# A nanobody against the helical surface of ribonuclease VapC

A tyrosine, the only aromatic residue at the site, lies among aliphatic and charged side chains on a largely helical surface of bacterial ribonuclease VapC. This surface was the target of a nanobody mutated in rounds, each variant being compared with the best design so far, the incumbent. All structures and outcomes came from computation, not from experiment.

Target: MVRALFDTNILIDYLSGILQAKKELAHYEYRAISTITWMEVMVGAQPDDEAAIRGWLASFDVLELDSQIADRAVAIRRTKKLRLPDAIVRATAQVHSLLLVSRNTKDFSADEPGIRVPYKV

Starting nanobody: QVQLVESGGGLVQPGGRLRLSCAASGFTFSKYKMQWYRQSPGTERELVAAIWTDGSDADYGDSVKGRFTISRDNAKTTVYLEMNSLKPEDTATYYCSARKFPGSYWGRGTQVTVSS

Numbering is sequential along each chain and follows no antibody scheme. All mutations are in the binder.

## CDR3 and the hydrophobic patch

In round 1, binding under A58L+F101L+G103K was predicted to be greatly impaired. The binder's F101, in CDR3, had rested against target I12, L15, G44, A45 and I53, whereas A58 and G103 were peripheral. The variant could not be placed reliably. Leucine may have covered this nonpolar patch less fully than a ring, but the mutations were not separated.

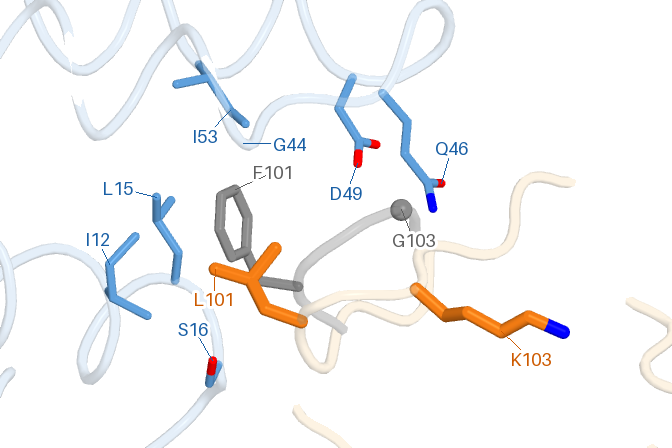
F101L and G103K near target I12, L15, G44 and D49, with old side chains gray, new ones orange and target residues blue. Dashes in these pictures mark polar contacts in a single prediction; the description keeps to bonds found in a majority of the models.

With K33R+A58W+F101Y in the sequence, round 2 gave higher predicted affinity, and all three mutations were carried forward. In CDR1, R33 lay against target Y14 and hydrogen-bonded to it, where lysine had only grazed it. Y101 kept most of the ring contacts and added a hydrogen bond to the target's V41 backbone, while W58 remained marginal. Either new bond could have contributed.

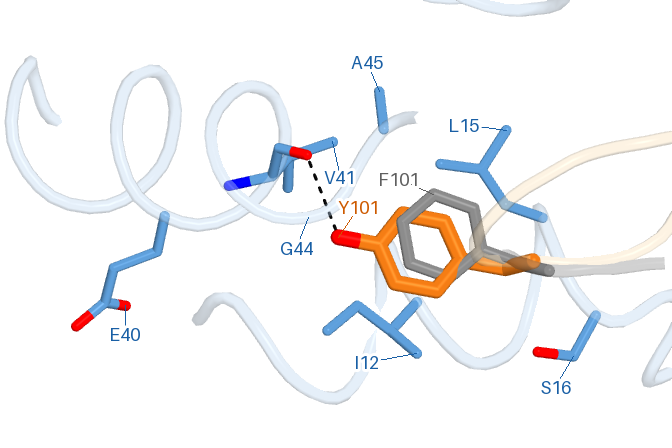
F101Y with target I12, L15, V41 and G44.

The W52V+K100N+Y101F variant of round 3 was predicted to be a far worse binder than the incumbent. No dependable pose emerged. The mutations shrank a CDR2 side chain spanning target Y14, G17, I18, L19 and K22, replaced a scarcely engaged lysine and removed the hydroxyl that reached V41. Their shares in the loss were unresolved.

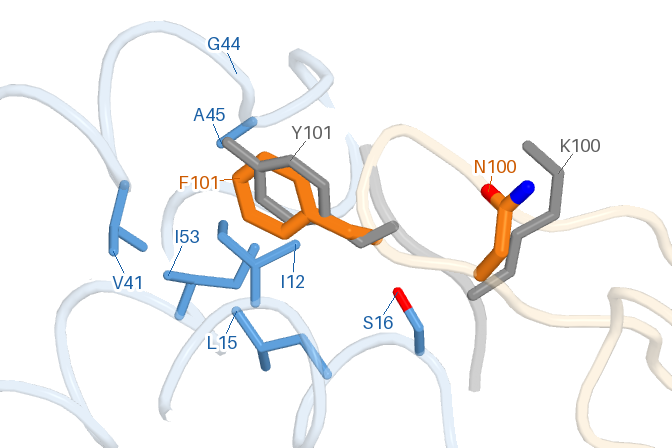
Y101F and K100N near target L15, S16, V41 and G44.

## The surface from Y14 to K22

Round 4 tested W52V alone, which was computed to make a much weaker hit than the incumbent. Its position on the target was again uncertain. Valine offers far less surface than tryptophan, and in this background the binder apparently depended on that broad contact.

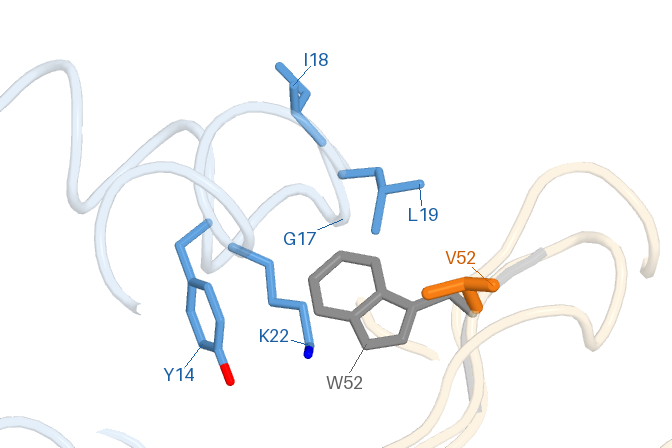
W52V laid onto the earlier design's pose, with target Y14, G17, I18, L19 and K22.

In round 5, R33K+R99K+Y101F sharply weakened the modelled association. K33 touched target G17 instead of bonding to Y14. K99 still met L15, but lost arginine's hydrogen bond to that backbone and its salt bridge with target D49. F101 covered the patch without bonding to V41. Lysine preserves charge but lacks arginine's branched array of hydrogen-bond donors, which may explain part of the loss.

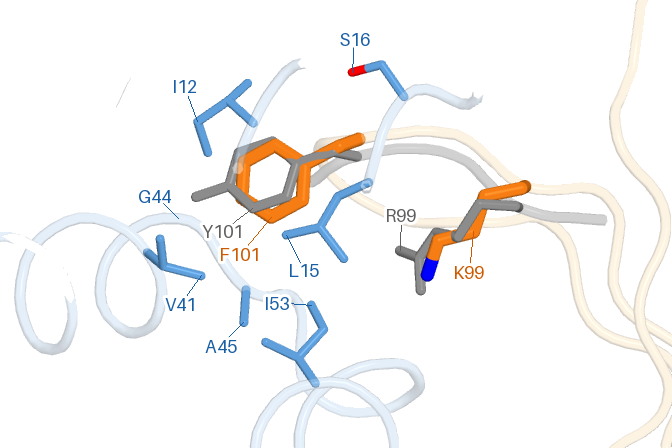
Y101F and R99K near target I12, L15, V41 and I53.

It seemed from the round 6 prediction that D57R+W58F+S104D left affinity far lower. The binder's D57 had formed a salt bridge with target K22, S104 had hydrogen-bonded to target D49, and W58 had only brushed K22. The variant had no trustworthy pose, but placing like charges together at both ends of the site was a plausible cause.

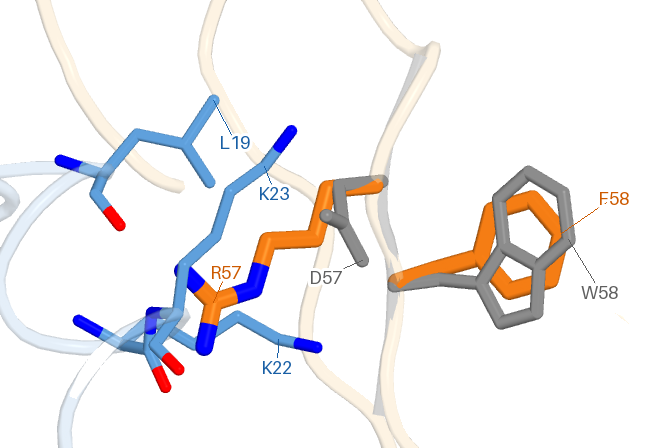
D57R and W58F laid onto the earlier design's pose, with target L19, K22 and K23.

## The loop at Q46 and the flanking contacts

Under P102H, in round 7, predicted binding was severely impaired. The binder's proline had leaned on target Q46, with a hydrogen bond between their backbones. With histidine, no arrangement could be assigned with confidence. Proline restricts backbone rotation and may have held CDR3 in a suitable shape.

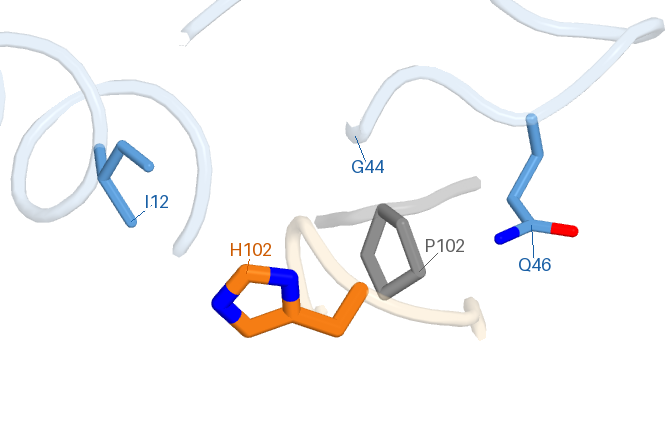
P102H with target I12, G44 and Q46.

Once P102Y was introduced in round 8, expected affinity was also far lower. The contact with Q46 again gave way to an unresolved pose. Both substitutions were consistent with a need for proline's rigidity, its small size or both.

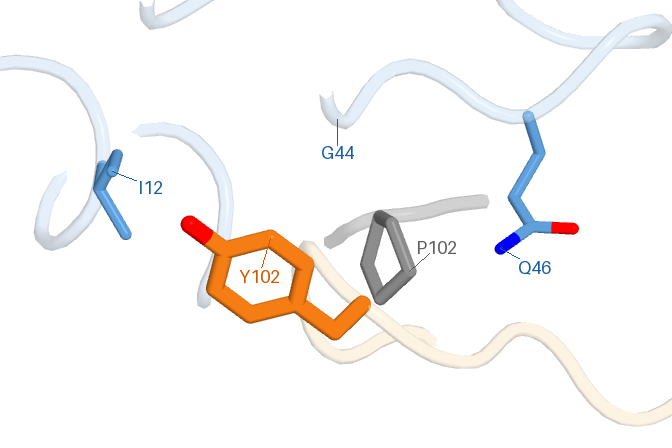
P102Y with target I12, G44 and Q46.

Round 9 produced R33E+W52F+S104D, modelled as a much poorer binder than the incumbent. It reversed the charge beside target Y14, reduced the ring lying along Y14 to K22 and again put an acid near D49. Without a credible complex, none could be singled out.

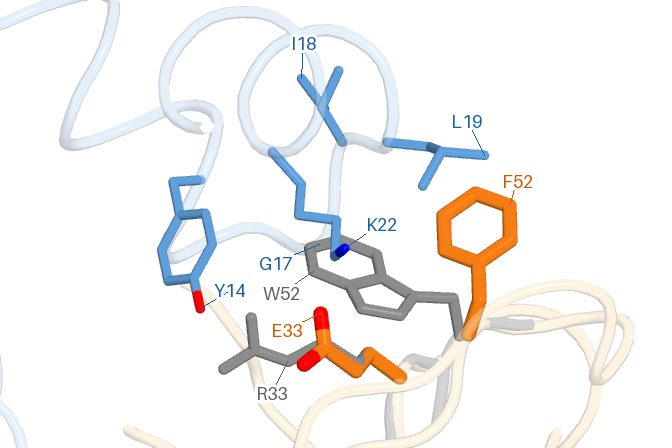
W52F and R33E laid onto the earlier design's pose, with target Y14, G17, L19 and K22.

The round 10 binder, with R33K+K100G+Y101F, was a weaker predicted hit than the incumbent. The hydrogen bonds to target Y14 and V41 disappeared, as did those from binder R99 and W106 to the target backbone. G100 was as marginal as lysine had been. The loss was milder than in round 5, which had R99K instead of K100G, suggesting some value in retaining R99.

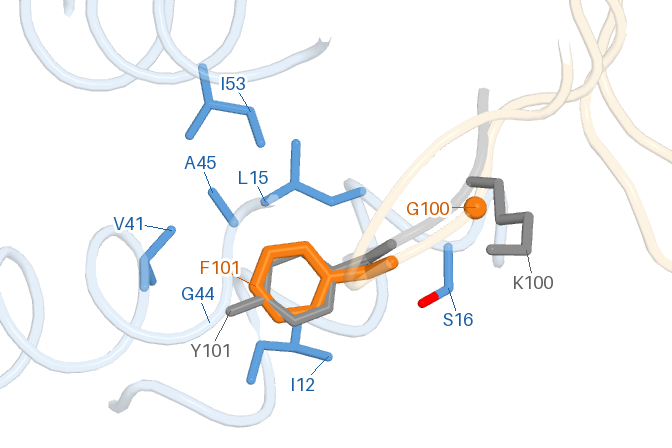
Y101F and K100G near target L15, S16, V41 and G44.

In round 11, R33N+Y101F+P102R greatly weakened the computed association. The side chain at Y14 was shortened, the hydroxyl at V41 removed and the proline at Q46 replaced. No pose was convincing. Losing proline might have sufficed, given rounds 7 and 8, though arginine was not tested alone.

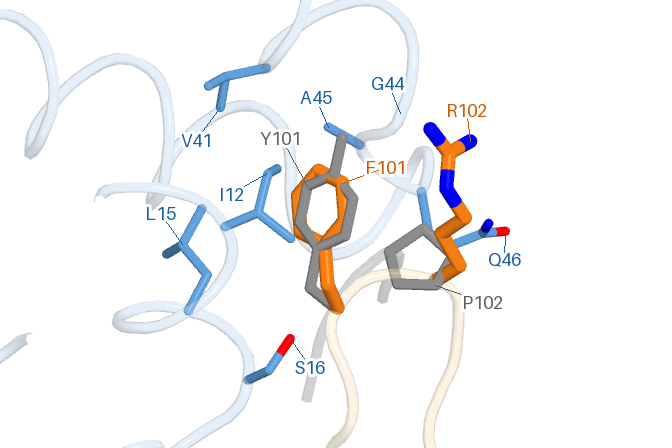
Y101F and P102R near target V41, G44, A45 and Q46.

## The backbone around L15 and S16

K100N, in round 12, appeared to leave predicted affinity far higher, and it was carried forward. Lysine had skimmed target L15 and D49, and asparagine merely skimmed L15 and S16. The neighbouring Y101, however, gained contact with V41, a hydrogen bond from its backbone to S16 and another to the backbone of G44. Meanwhile, R33 eased off Y14, and the bonds from R99 to L15 and between the P102 and Q46 backbones lapsed. The benefit was probably indirect, through a reseating of CDR3.

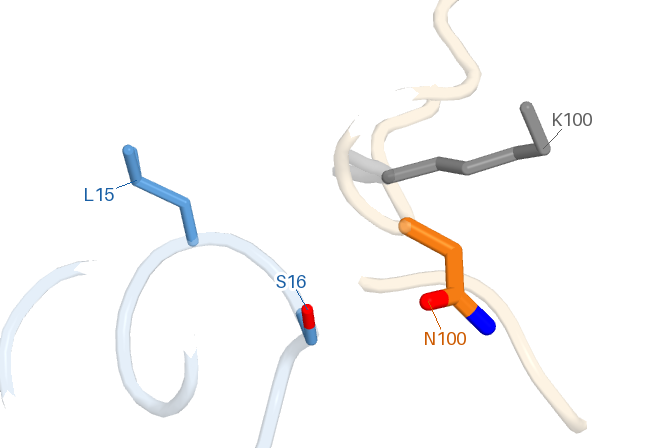
K100N with target L15 and S16.

Modelled binding in round 13, under W52H+D57E+Y101F, was heavily impaired. Histidine brought a smaller, more polar ring to target L19 and its neighbours, glutamate lengthened the partner of K22, and phenylalanine removed the hydroxyl near V41 and G44. The pose was indeterminate, so contacts could not identify the cause.

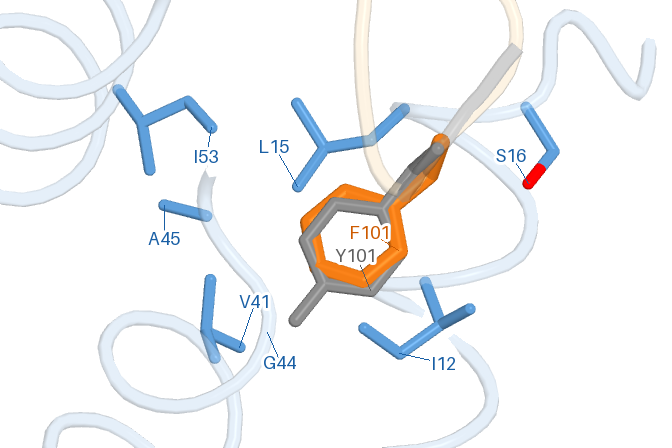
Y101F with target I12, L15, V41, G44 and I53.

With W52V+Y101F+G103N in place, round 14 gave higher computed affinity, and all three mutations were kept. V52 gave up target Y14 but retained G17, L19 and K22, while R33 settled against Y14, L15 and S16. F101 lost the hydroxyl bonds, kept its backbone bond to S16 and reached A45.

This sequence differed from the round 3 variant only by G103N, so that mutation made the difference in this background. Its faint contact with Q46, where glycine had no steady partner, did not explain why. Asparagine may have constrained the loop.

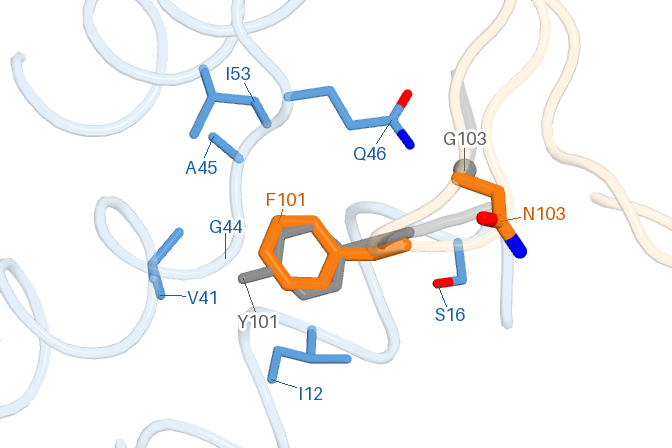
Y101F and G103N near target I12, V41, A45 and Q46.

The R33K+S56N+N103S variant of round 15 was expected to bind far worse than the incumbent. K33 retained target S16 and G17 but lost L15, Y14 and the hydrogen bonds arginine had made. Positions 56 and 103 lost their light contacts with L19 and Q46, and binder S104 no longer bonded to Q46. Both the loss of arginine and a shift in CDR3 could have mattered.

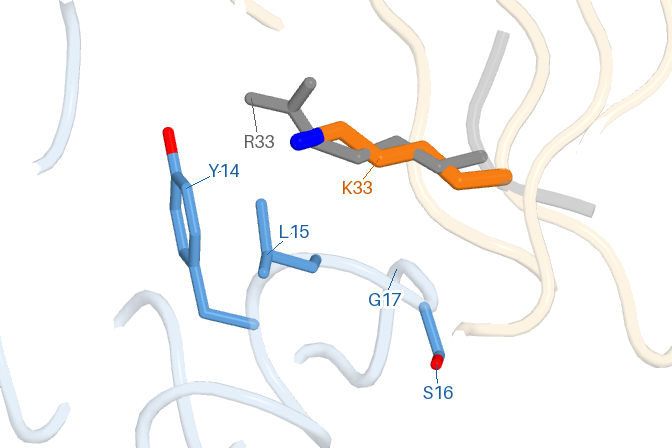
R33K with target Y14, L15, S16 and G17.

In round 16, D59L+R99F+F101H made a far weaker hit in the prediction. It removed the salt bridges from D59 to target K22 and from R99 to target D49, along with their hydrogen bonds to Y14 and L15, and set a polar ring at the hydrophobic patch. No reliable pose was found, and any of these mismatches could have been responsible.

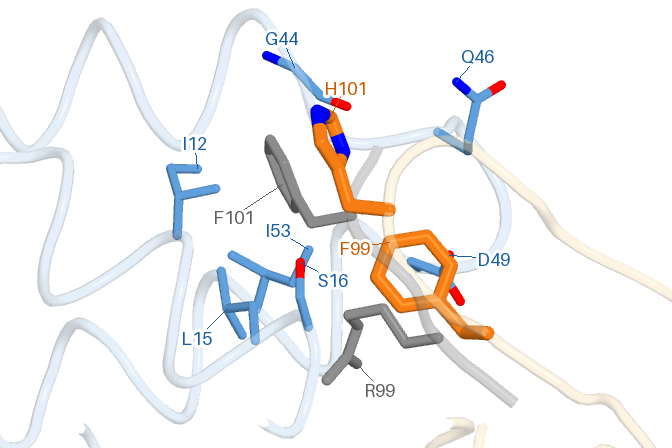
F101H and R99F near target I12, L15, D49 and I53.

## The assembled interface

The best design was that of round 14, carrying K33R+W52V+A58W+K100N+G103N relative to the start. Its interface was modelled with confidence, and it was predicted to bind far better than the starting nanobody.

Final nanobody: QVQLVESGGGLVQPGGRLRLSCAASGFTFSKYRMQWYRQSPGTERELVAAIVTDGSDWDYGDSVKGRFTISRDNAKTTVYLEMNSLKPEDTATYYCSARNFPNSYWGRGTQVTVSS

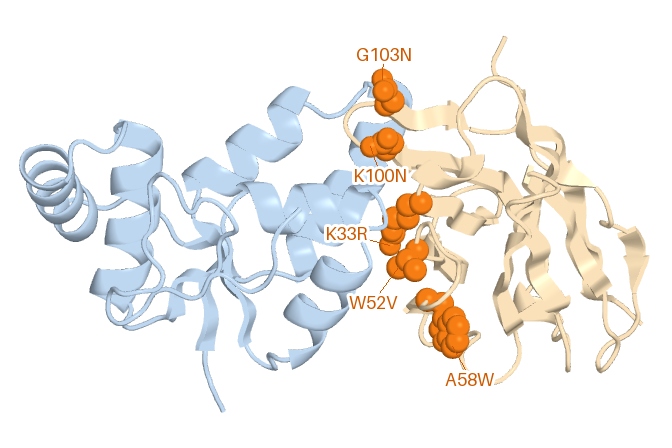
The final complex, with the target pale blue, the binder pale orange and side chains differing from the start as orange spheres.

The predictions favored phenylalanine or tyrosine at binder position 101, against the target patch of I12, L15, V41, G44 and I53. Around it they favored P102, and asparagines at 100 and 103 that seemed to act indirectly. Position 52 suited a hydrophobic side chain against G17, L19 and K22, although valine succeeded only in the design containing N103.

The favored polar arrangement placed R33 at target Y14, D57 and D59 at K22, and R99 at D49, with neutral S104 near Q46 and the acidic pair D48 and D49. Framework Y37 and W106 covered target A52.

The predictions argued most directly against bulky rings in place of P102. Evidence from combined mutations also discouraged replacing either arginine, even with lysine, putting leucine or histidine at 101, and setting like charges opposite K22 or D49.